The target is an FMN-binding protein from Micromonospora, or possibly one domain of it, and the binder is an 81-residue minibinder.

Target sequence: AGAGPTPGAGATSAAPGGSVRPSPKTSATPGAGSRGGTRTKPATAAPKPTTAAPRPATRTVTGPKVSYQYGSLQVRITLSGSRIVDATALGLPVGGQSGLRSDDVQARYSGTSGEVVATQSADLSTVSGATYTSDAYRQSLQAAIDRA

Starting binder: MNFRAARRMMERMVREVIRRGEESGVLRIRLKRALSAAEKREYMKVFFDMMEDLEGKYAKYRLRLEFDFRGNEIVVTVRRQ

Modelled complex:
């Protein structure tokens, strides 16, 4: 799967199901048109998740810079439609004890599998040992969500 | 370890630094036994919570507390910002 599955531009929604078919033939008396095999469409032909299927366009929204005792941060969320599909904090302190707090908060909240995506909200559990960092994250995140 | 006692010791150090107008202070707490890496991580989280609470309580003095393990001691420092 080396081909890029989606372009960076907005995806076009093709309507693939436009012919989920029924050929409206159950009541058609089309004469003999036969064919035993042709009429048997694989109703479960979902052969593979279409790795090249178009996806809704994604967009990012970045919340405001929030300052706290150990530094500052902004939260950026990535949305597909109305759903948050990724979140990350930017600008957090690196290194030292402030960096340990940053790492814990980033690991719990951020990422495609983090608490932000899982909950779809800024109402996140406070990270133990990182209360001010947790609060700053939630503030910037809530503003990002409000702008989305 | 008795974390309530540790918090009281840290708060007393903070109050003395404030009262004396000093730039910093240090508290050393001797551990009764060696701690595993997992225990050290848990102690660090508990101490970080207590330190953040104290920084908030005394916010007008703009203090920063820091925590470290040194040998069989926990070392907590406070510095003015």
């Amino acid at each position: 799967a080396g081909a890029g599955p989606t372009p960076g531009a907005g995806a076009t929604s093709a309507a693939p199901g436009g012919s989920v078919r029924p050929s409206p033939k159950t009541s058609a008396t089309p004469g003999a048109g036969s064919r035993g095999g042709t009429r048997t469409k694989p109703a479960t032909a979902a052969p593979k998740p279409t790795t090249a299927a178009p996806r809704p366009a994604t967009r990012t929204v970045t919340g405001p810079k929030v300052s706290y005792q150990y530094g500052s941060l902004q939260v950026r969320i990535t949305l597909s439609g109305s759903r948050i599909v990724d979140a990350t904090a930017l600008g957090l302190p690196v290194g030292g004890q402030s960096g340990l707090r940053s790492d814990d908060v980033q690991a719990r909240y951020s990422g495609t599998s983090g608490e932000v995506v899982a909950t779809q909200s800024a109402d996140l559990s406070t990270v133990s040992g990182a209360t001010y960092t947790s609060d700053a994250y939630r503030q910037s995140l809530q503003a990002a969500i409000d702008r989305a | 370890m008795n974390f309530r006692a540790a918090r009281r010791m840290m708060e007393r150090m903070v109050r003395e630094v404030i009262r004396r107008g000093e730039e910093s202070g240090v508290l050393r707490i001797r551990l009764k036994r060696a701690l595993s890496a997992a225990e050290k991580r848990e102690y660090m989280k508990v101490f970080f919570d207590m330190m953040e609470d104290l920084e908030g309580k005394y916010a007008k003095y703009r203090l920063r507390l820091e925590f470290d393990f040194r040998g069989n001691e926990i070392v907590v420092t406070v510095r003015r910002q």

The site on the target combines helical residues (Gln97, Leu100, Arg101, Asp104, Thr131 and Tyr132) with two loop segments, Gln69–Tyr70 and Ser128–Ala130. The binder faces it with its second helix and second strand. All structures and outcomes here come from calculation, and none has been measured. Each trial mutates the incumbent, meaning the best design so far, and is judged against it.

## Trial 1: Phe48→Asn

Phe48, in the binder's second helix, rests against the target's Gln97, Arg101 and Gly129. With asparagine there, predicted binding is much weaker, and the binder has no reliable placement. A small amide probably cannot replace the ring's broad nonpolar surface.

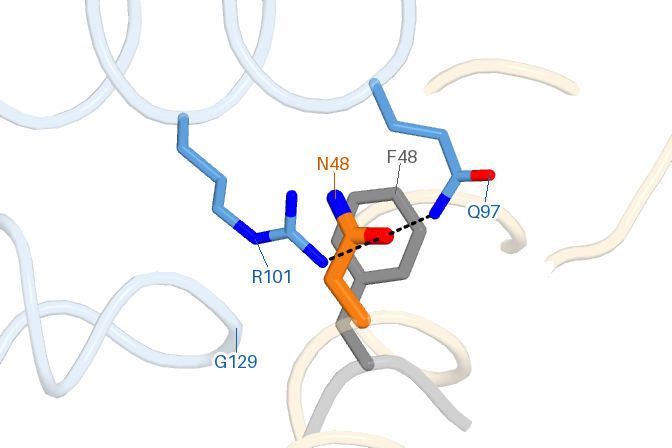
Phe48→Asn beside target Gln97, Arg101 and Gly129, with the old side chain gray, the new one orange and target residues blue. Here and below, any dashes link polar atoms that lie close in one sampled model; the text goes by what most predictions agree on, which may be fewer bonds.

## Trial 2: Glu55→Gln

Further along that helix, Glu55 lies against the target's Tyr70 and hydrogen-bonds to it. Glutamine is strongly disfavored by the calculation, which yields no trustworthy pose. Since the shapes are so similar, the charge likely matters, perhaps because a carboxylate is the better hydrogen-bond acceptor.

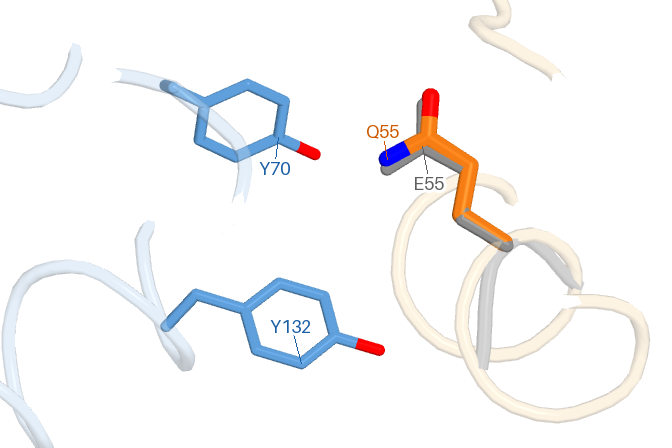
Glu55→Gln, laid onto the earlier pose, with target Tyr70 and Tyr132.

## Trial 3: Leu65→Ile

Leu65, on the binder's second strand, only grazes the target's Gln97. The isoleucine variant is far less likely to bind, by the model, and cannot be placed with confidence. That faint contact does not explain the loss; branching nearer the backbone may disturb the binder's own packing.

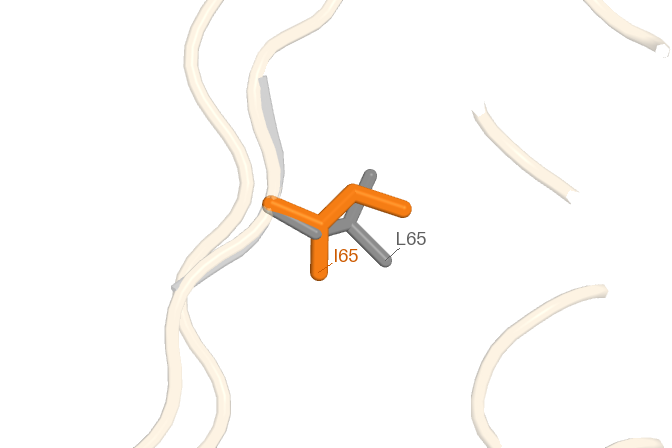
Leu65→Ile, laid onto the earlier pose, with no target residue near enough to draw.

## Trial 4: Phe48→Trp

This mutation enlarges the ring that meets the target's Gln97, Arg101 and Gly129. It is predicted to diminish binding sharply, and no convincing complex emerges. Aromatic character is apparently not enough, and the indole may be too bulky for the space.

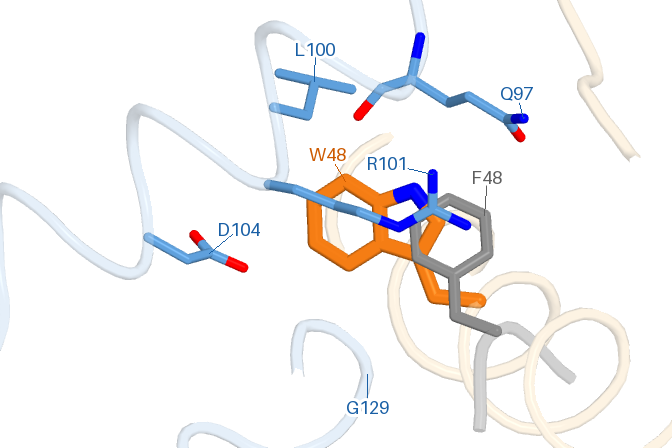
Phe48→Trp among target Gln97, Leu100, Arg101, Asp104 and Gly129.

## Trial 5: Phe48→Gln

Glutamine puts a flexible amide where the phenyl ring touches the target's Gln97, Arg101 and Gly129. Predicted binding is far weaker, with the pose uncertain. Reaching further than asparagine seems no remedy when the tip is still polar.

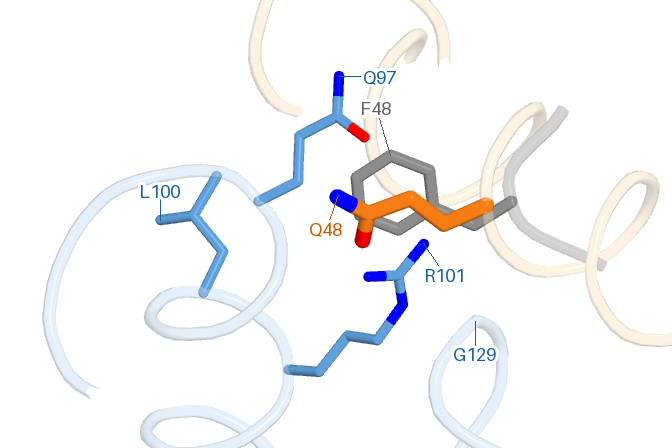
Phe48→Gln with target Gln97, Leu100, Arg101 and Gly129.

## Trial 6: Phe67→Val

Phe67, on the binder's second strand, hydrogen-bonds through its backbone to the target's Gln97. Valine is favored by the calculation, and this variant becomes the incumbent. The backbone bond persists, while binder Met44 loses its close contact with the target's Leu100. The contacts give no clear reason for the gain, though valine's preference for strands may steady this segment.

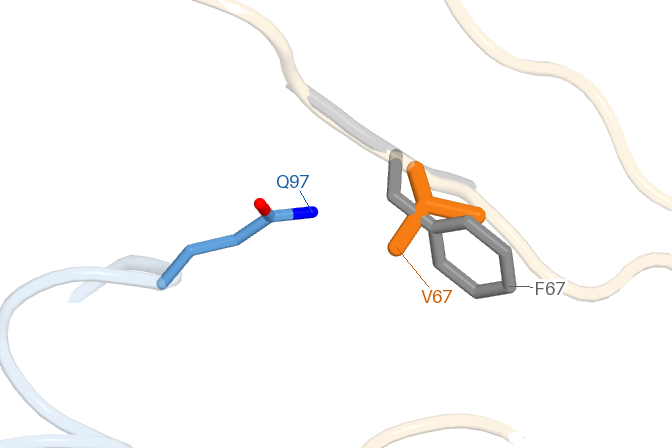
Phe67→Val beside target Gln97.

## Trial 7: Phe48→Leu

In the new incumbent, binder Phe48 touches the target's Leu100 as well as Gln97, Arg101 and Gly129. Leucine makes predicted binding weaker. It keeps these contacts except Leu100. Elsewhere, binder Met44 regains Leu100, Glu52 adds a hydrogen bond to the target's Thr131, and the Leu65 backbone bonds to the target's Gln97. Leucine probably offers suitable nonpolar chemistry but covers less of the patch than the ring.

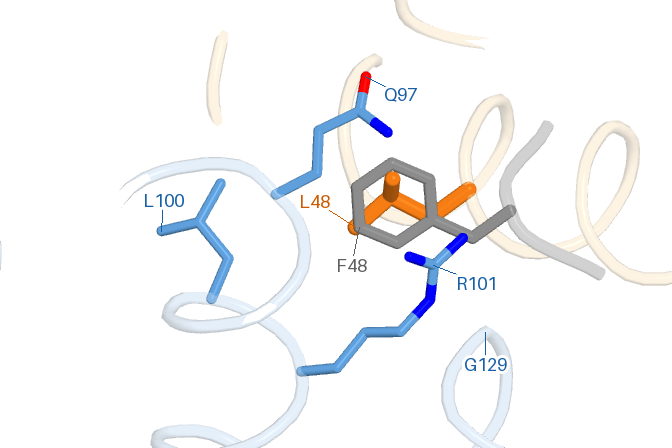
Phe48→Leu with target Gln97, Leu100, Arg101 and Gly129.

## Trial 8: Met44→Arg

Met44, in the binder's second helix, now only brushes the target's Leu100. Arginine is predicted to boost binding, and it joins Val67 in the incumbent. Arg44 settles against Leu100, with no salt bridge in evidence. Its long aliphatic stem plausibly covers the leucine while the charged tip stays in water.

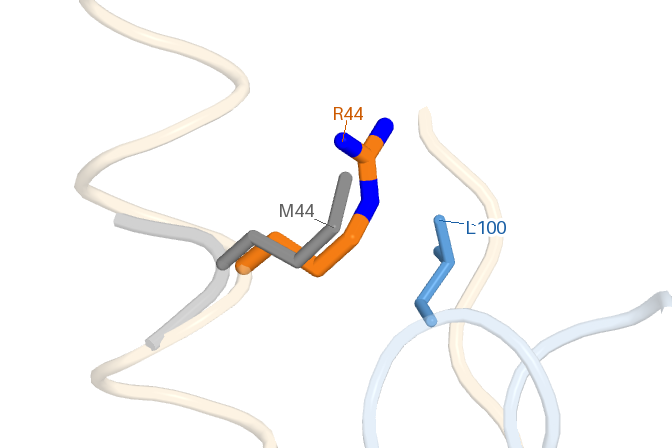
Met44→Arg beside target Leu100.

## Trial 9: Phe48→Gln

With Arg44 and Val67 in place, glutamine again replaces the ring lying against the target's Gln97, Leu100, Arg101 and Gly129. By the model, this variant is much less likely to bind, and its placement is unresolved. The retained mutations apparently cannot compensate for losing the ring.

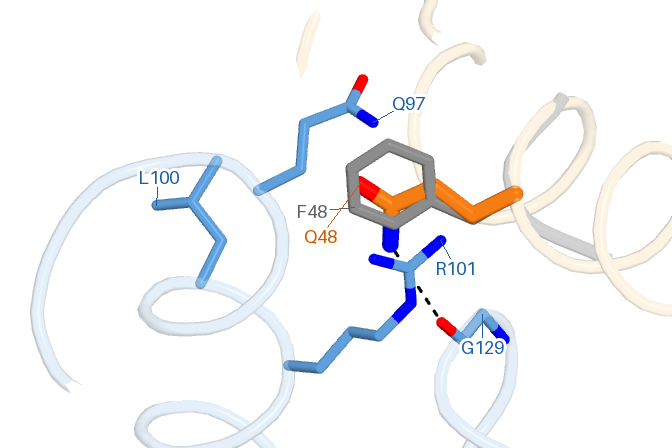
Phe48→Gln among target Gln97, Leu100, Arg101 and Gly129.

## Trial 10: Lys45→Gln

Lys45, in the binder's second helix, makes glancing contact with the target's Asp104, Ser128 and Gly129. The calculation disfavors glutamine. It skims the same residues, so the contacts do not account for the difference. One possibility is a lost electrostatic attraction between the lysine and Asp104.

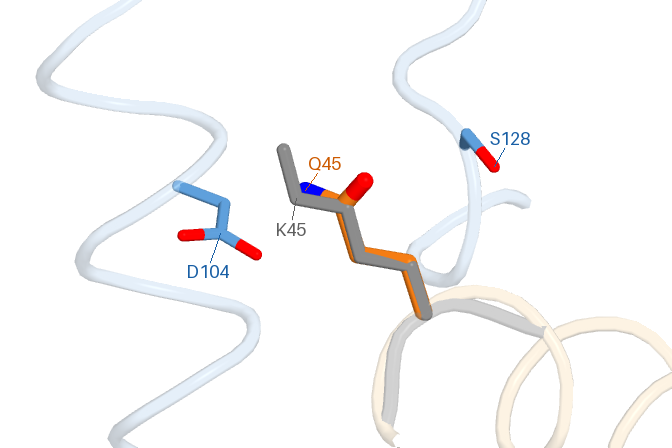
Lys45→Gln, with the old binder laid onto the new pose, near target Asp104 and Ser128.

## Trial 11: Glu66→Asn

Glu66, on the binder's second strand, leans on the target's Gln97. With asparagine, predicted binding is essentially unchanged, so the incumbent keeps glutamate. The pose shifts, but Asn66 still meets Gln97, suggesting that this contact does not need a negative charge.

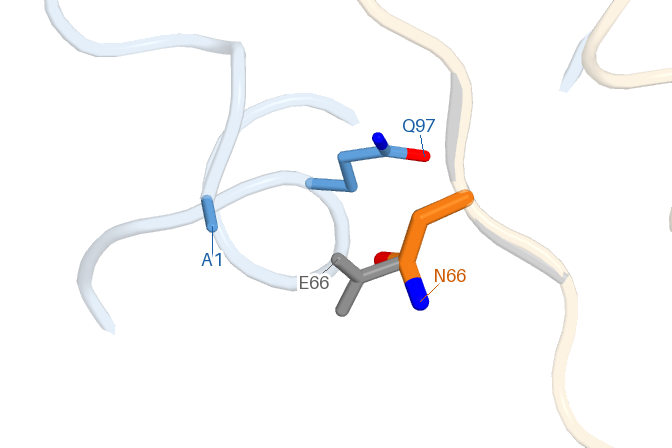
Glu66→Asn, with the old binder laid onto the new pose, near target Ala1 and Gln97.

## Trial 12: Phe48→Met

Methionine offers a flexible nonpolar chain where the ring meets the target's Gln97, Leu100, Arg101 and Gly129. The mutation is predicted to diminish binding greatly. Met48 holds Gln97 and Arg101 but loses Leu100 and Gly129. Binder Asp49 no longer nestles against the target's Ser128, and binder Glu52 trades its bond to the target's Tyr132 backbone for packing and a hydrogen bond with Thr131. Hydrophobicity alone seems insufficient, and the ring's shape may help seat the neighboring polar residues.

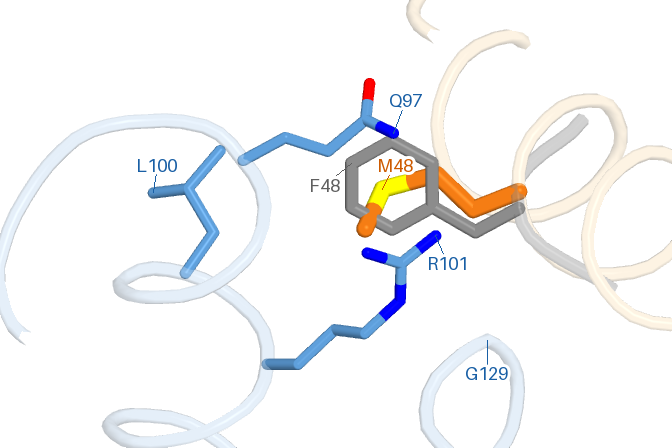
Phe48→Met with target Gln97, Leu100, Arg101 and Gly129.

## Trial 13: Glu52→Lys

Glu52, in the binder's second helix, sits among the target's Tyr70, Arg101, Ala130 and Tyr132. It forms a salt bridge with Arg101 and hydrogen bonds to the backbone of Thr131 and Tyr132, while its own backbone also bonds to Tyr132. The charge reversal is heavily disfavored by the calculation, leaving no dependable pose. Lysine cannot accept hydrogen bonds from backbone amides, and Arg101 presumably repels it.

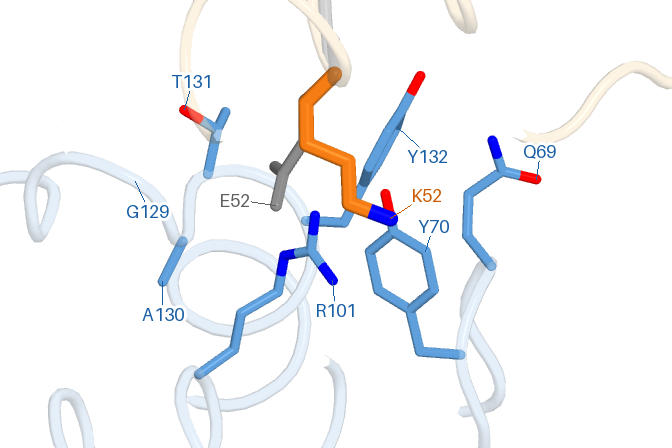
Glu52→Lys, laid onto the earlier pose, with target residues including Tyr70, Arg101, Thr131 and Tyr132.

## Trial 14: Arg64→Ser

From the binder's second strand, Arg64 hydrogen-bonds to the backbone of the target's Gln69 and lies against Tyr70. Predicted binding is weaker with serine. Ser64 makes no lasting contact with the target, most likely because it is too short to reach the loop.

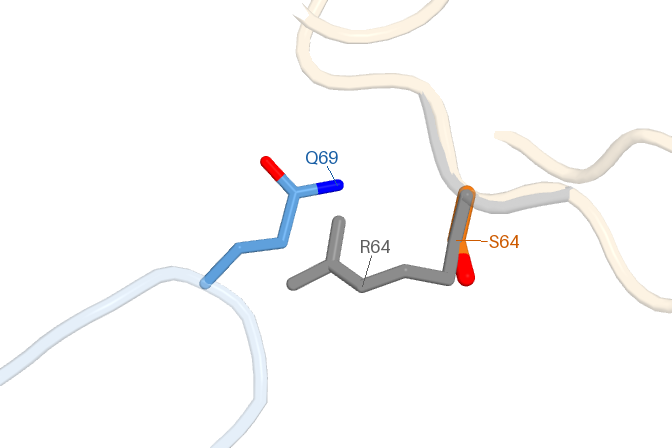
Arg64→Ser, with the old binder laid onto the new pose, near target Gln69.

## Trial 15: Arg64→Phe

Here a ring replaces the arginine that engages the target's Gln69 backbone and Tyr70. The model makes this variant less likely to bind. Phe64 only just reaches Tyr70. Binder Leu63 gains a backbone hydrogen bond to Gln69, while binder Asp49 loses its packing against the target's Ser128. Taken with serine, this suggests that the position needs both reach and a hydrogen-bond donor.

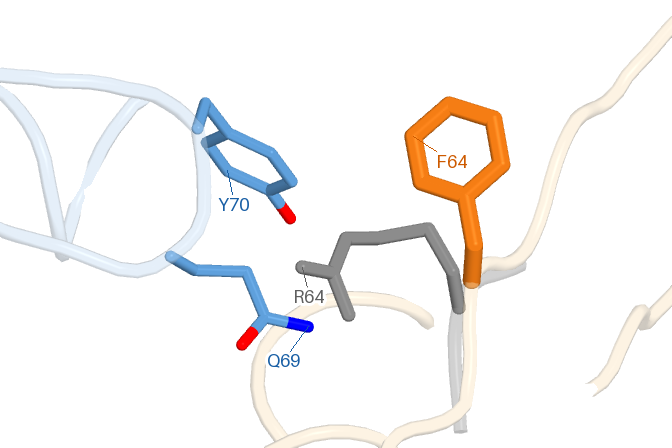
Arg64→Phe beside target Gln69 and Tyr70.

## Trial 16: Phe48→Asp

Aspartate brings a negative charge to where the ring contacts the target's Gln97, Leu100, Arg101 and Gly129. Predicted binding is much weaker, and the model settles on no credible arrangement. Any attraction to Arg101 is probably outweighed by lost packing and the cost of partly burying a carboxylate.

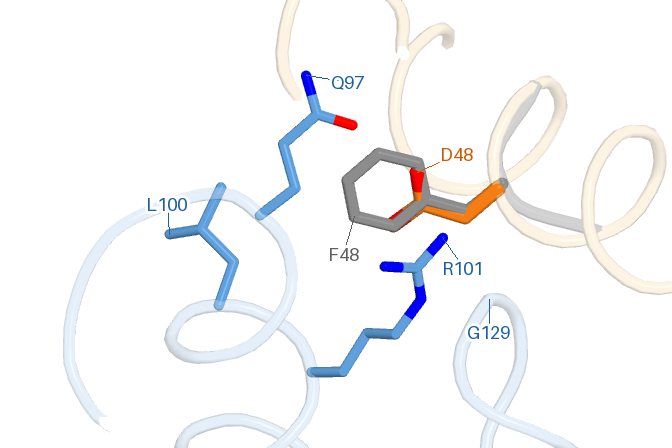
Phe48→Asp, laid onto the earlier pose, with target Gln97, Leu100, Arg101 and Gly129.

## What this target wants

The best design carries Met44→Arg and Phe67→Val. Its predicted binding is much stronger than that of the starting binder, and its interface is modelled with confidence.

Final binder: MNFRAARRMMERMVREVIRRGEESGVLRIRLKRALSAAEKREYRKVFFDMMEDLEGKYAKYRLRLEVDFRGNEIVVTVRRQ

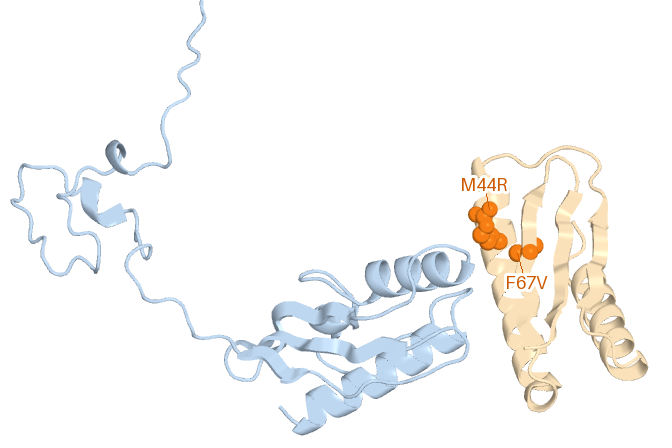
The whole final complex, with the target pale blue, the binder pale orange and side chains that differ from the start as orange spheres.

The predictions favor a binder helix that lays Phe48 across the target's Gln97, Leu100, Arg101 and Gly129. Every replacement tried is disfavored: leucine least, and methionine, tryptophan and the polar residues heavily. They also favor glutamate at binder position 52, facing the target's Arg101 and Thr131–Tyr132 backbone, and at 55, facing Tyr70. Reversing the first charge or neutralizing the second is predicted to be very costly. Binder Asp49 and Gly56 add hydrogen bonds to the target's Ser128–Gly129 and Tyr132 respectively, though neither is tested by mutation. Earlier in the helix, the calculation prefers arginine to methionine at 44, against the target's Leu100, and lysine to glutamine at 45.

On the binder's strand, the predictions favor a long hydrogen-bond donor, Arg64, for the target's Gln69–Tyr70 loop, over serine or phenylalanine. They prefer valine to phenylalanine at 67, where the backbone makes the contact, and accept either glutamate or asparagine at 66. They argue against isoleucine at 65, where even a conservative mutation with little target contact carries a large predicted penalty.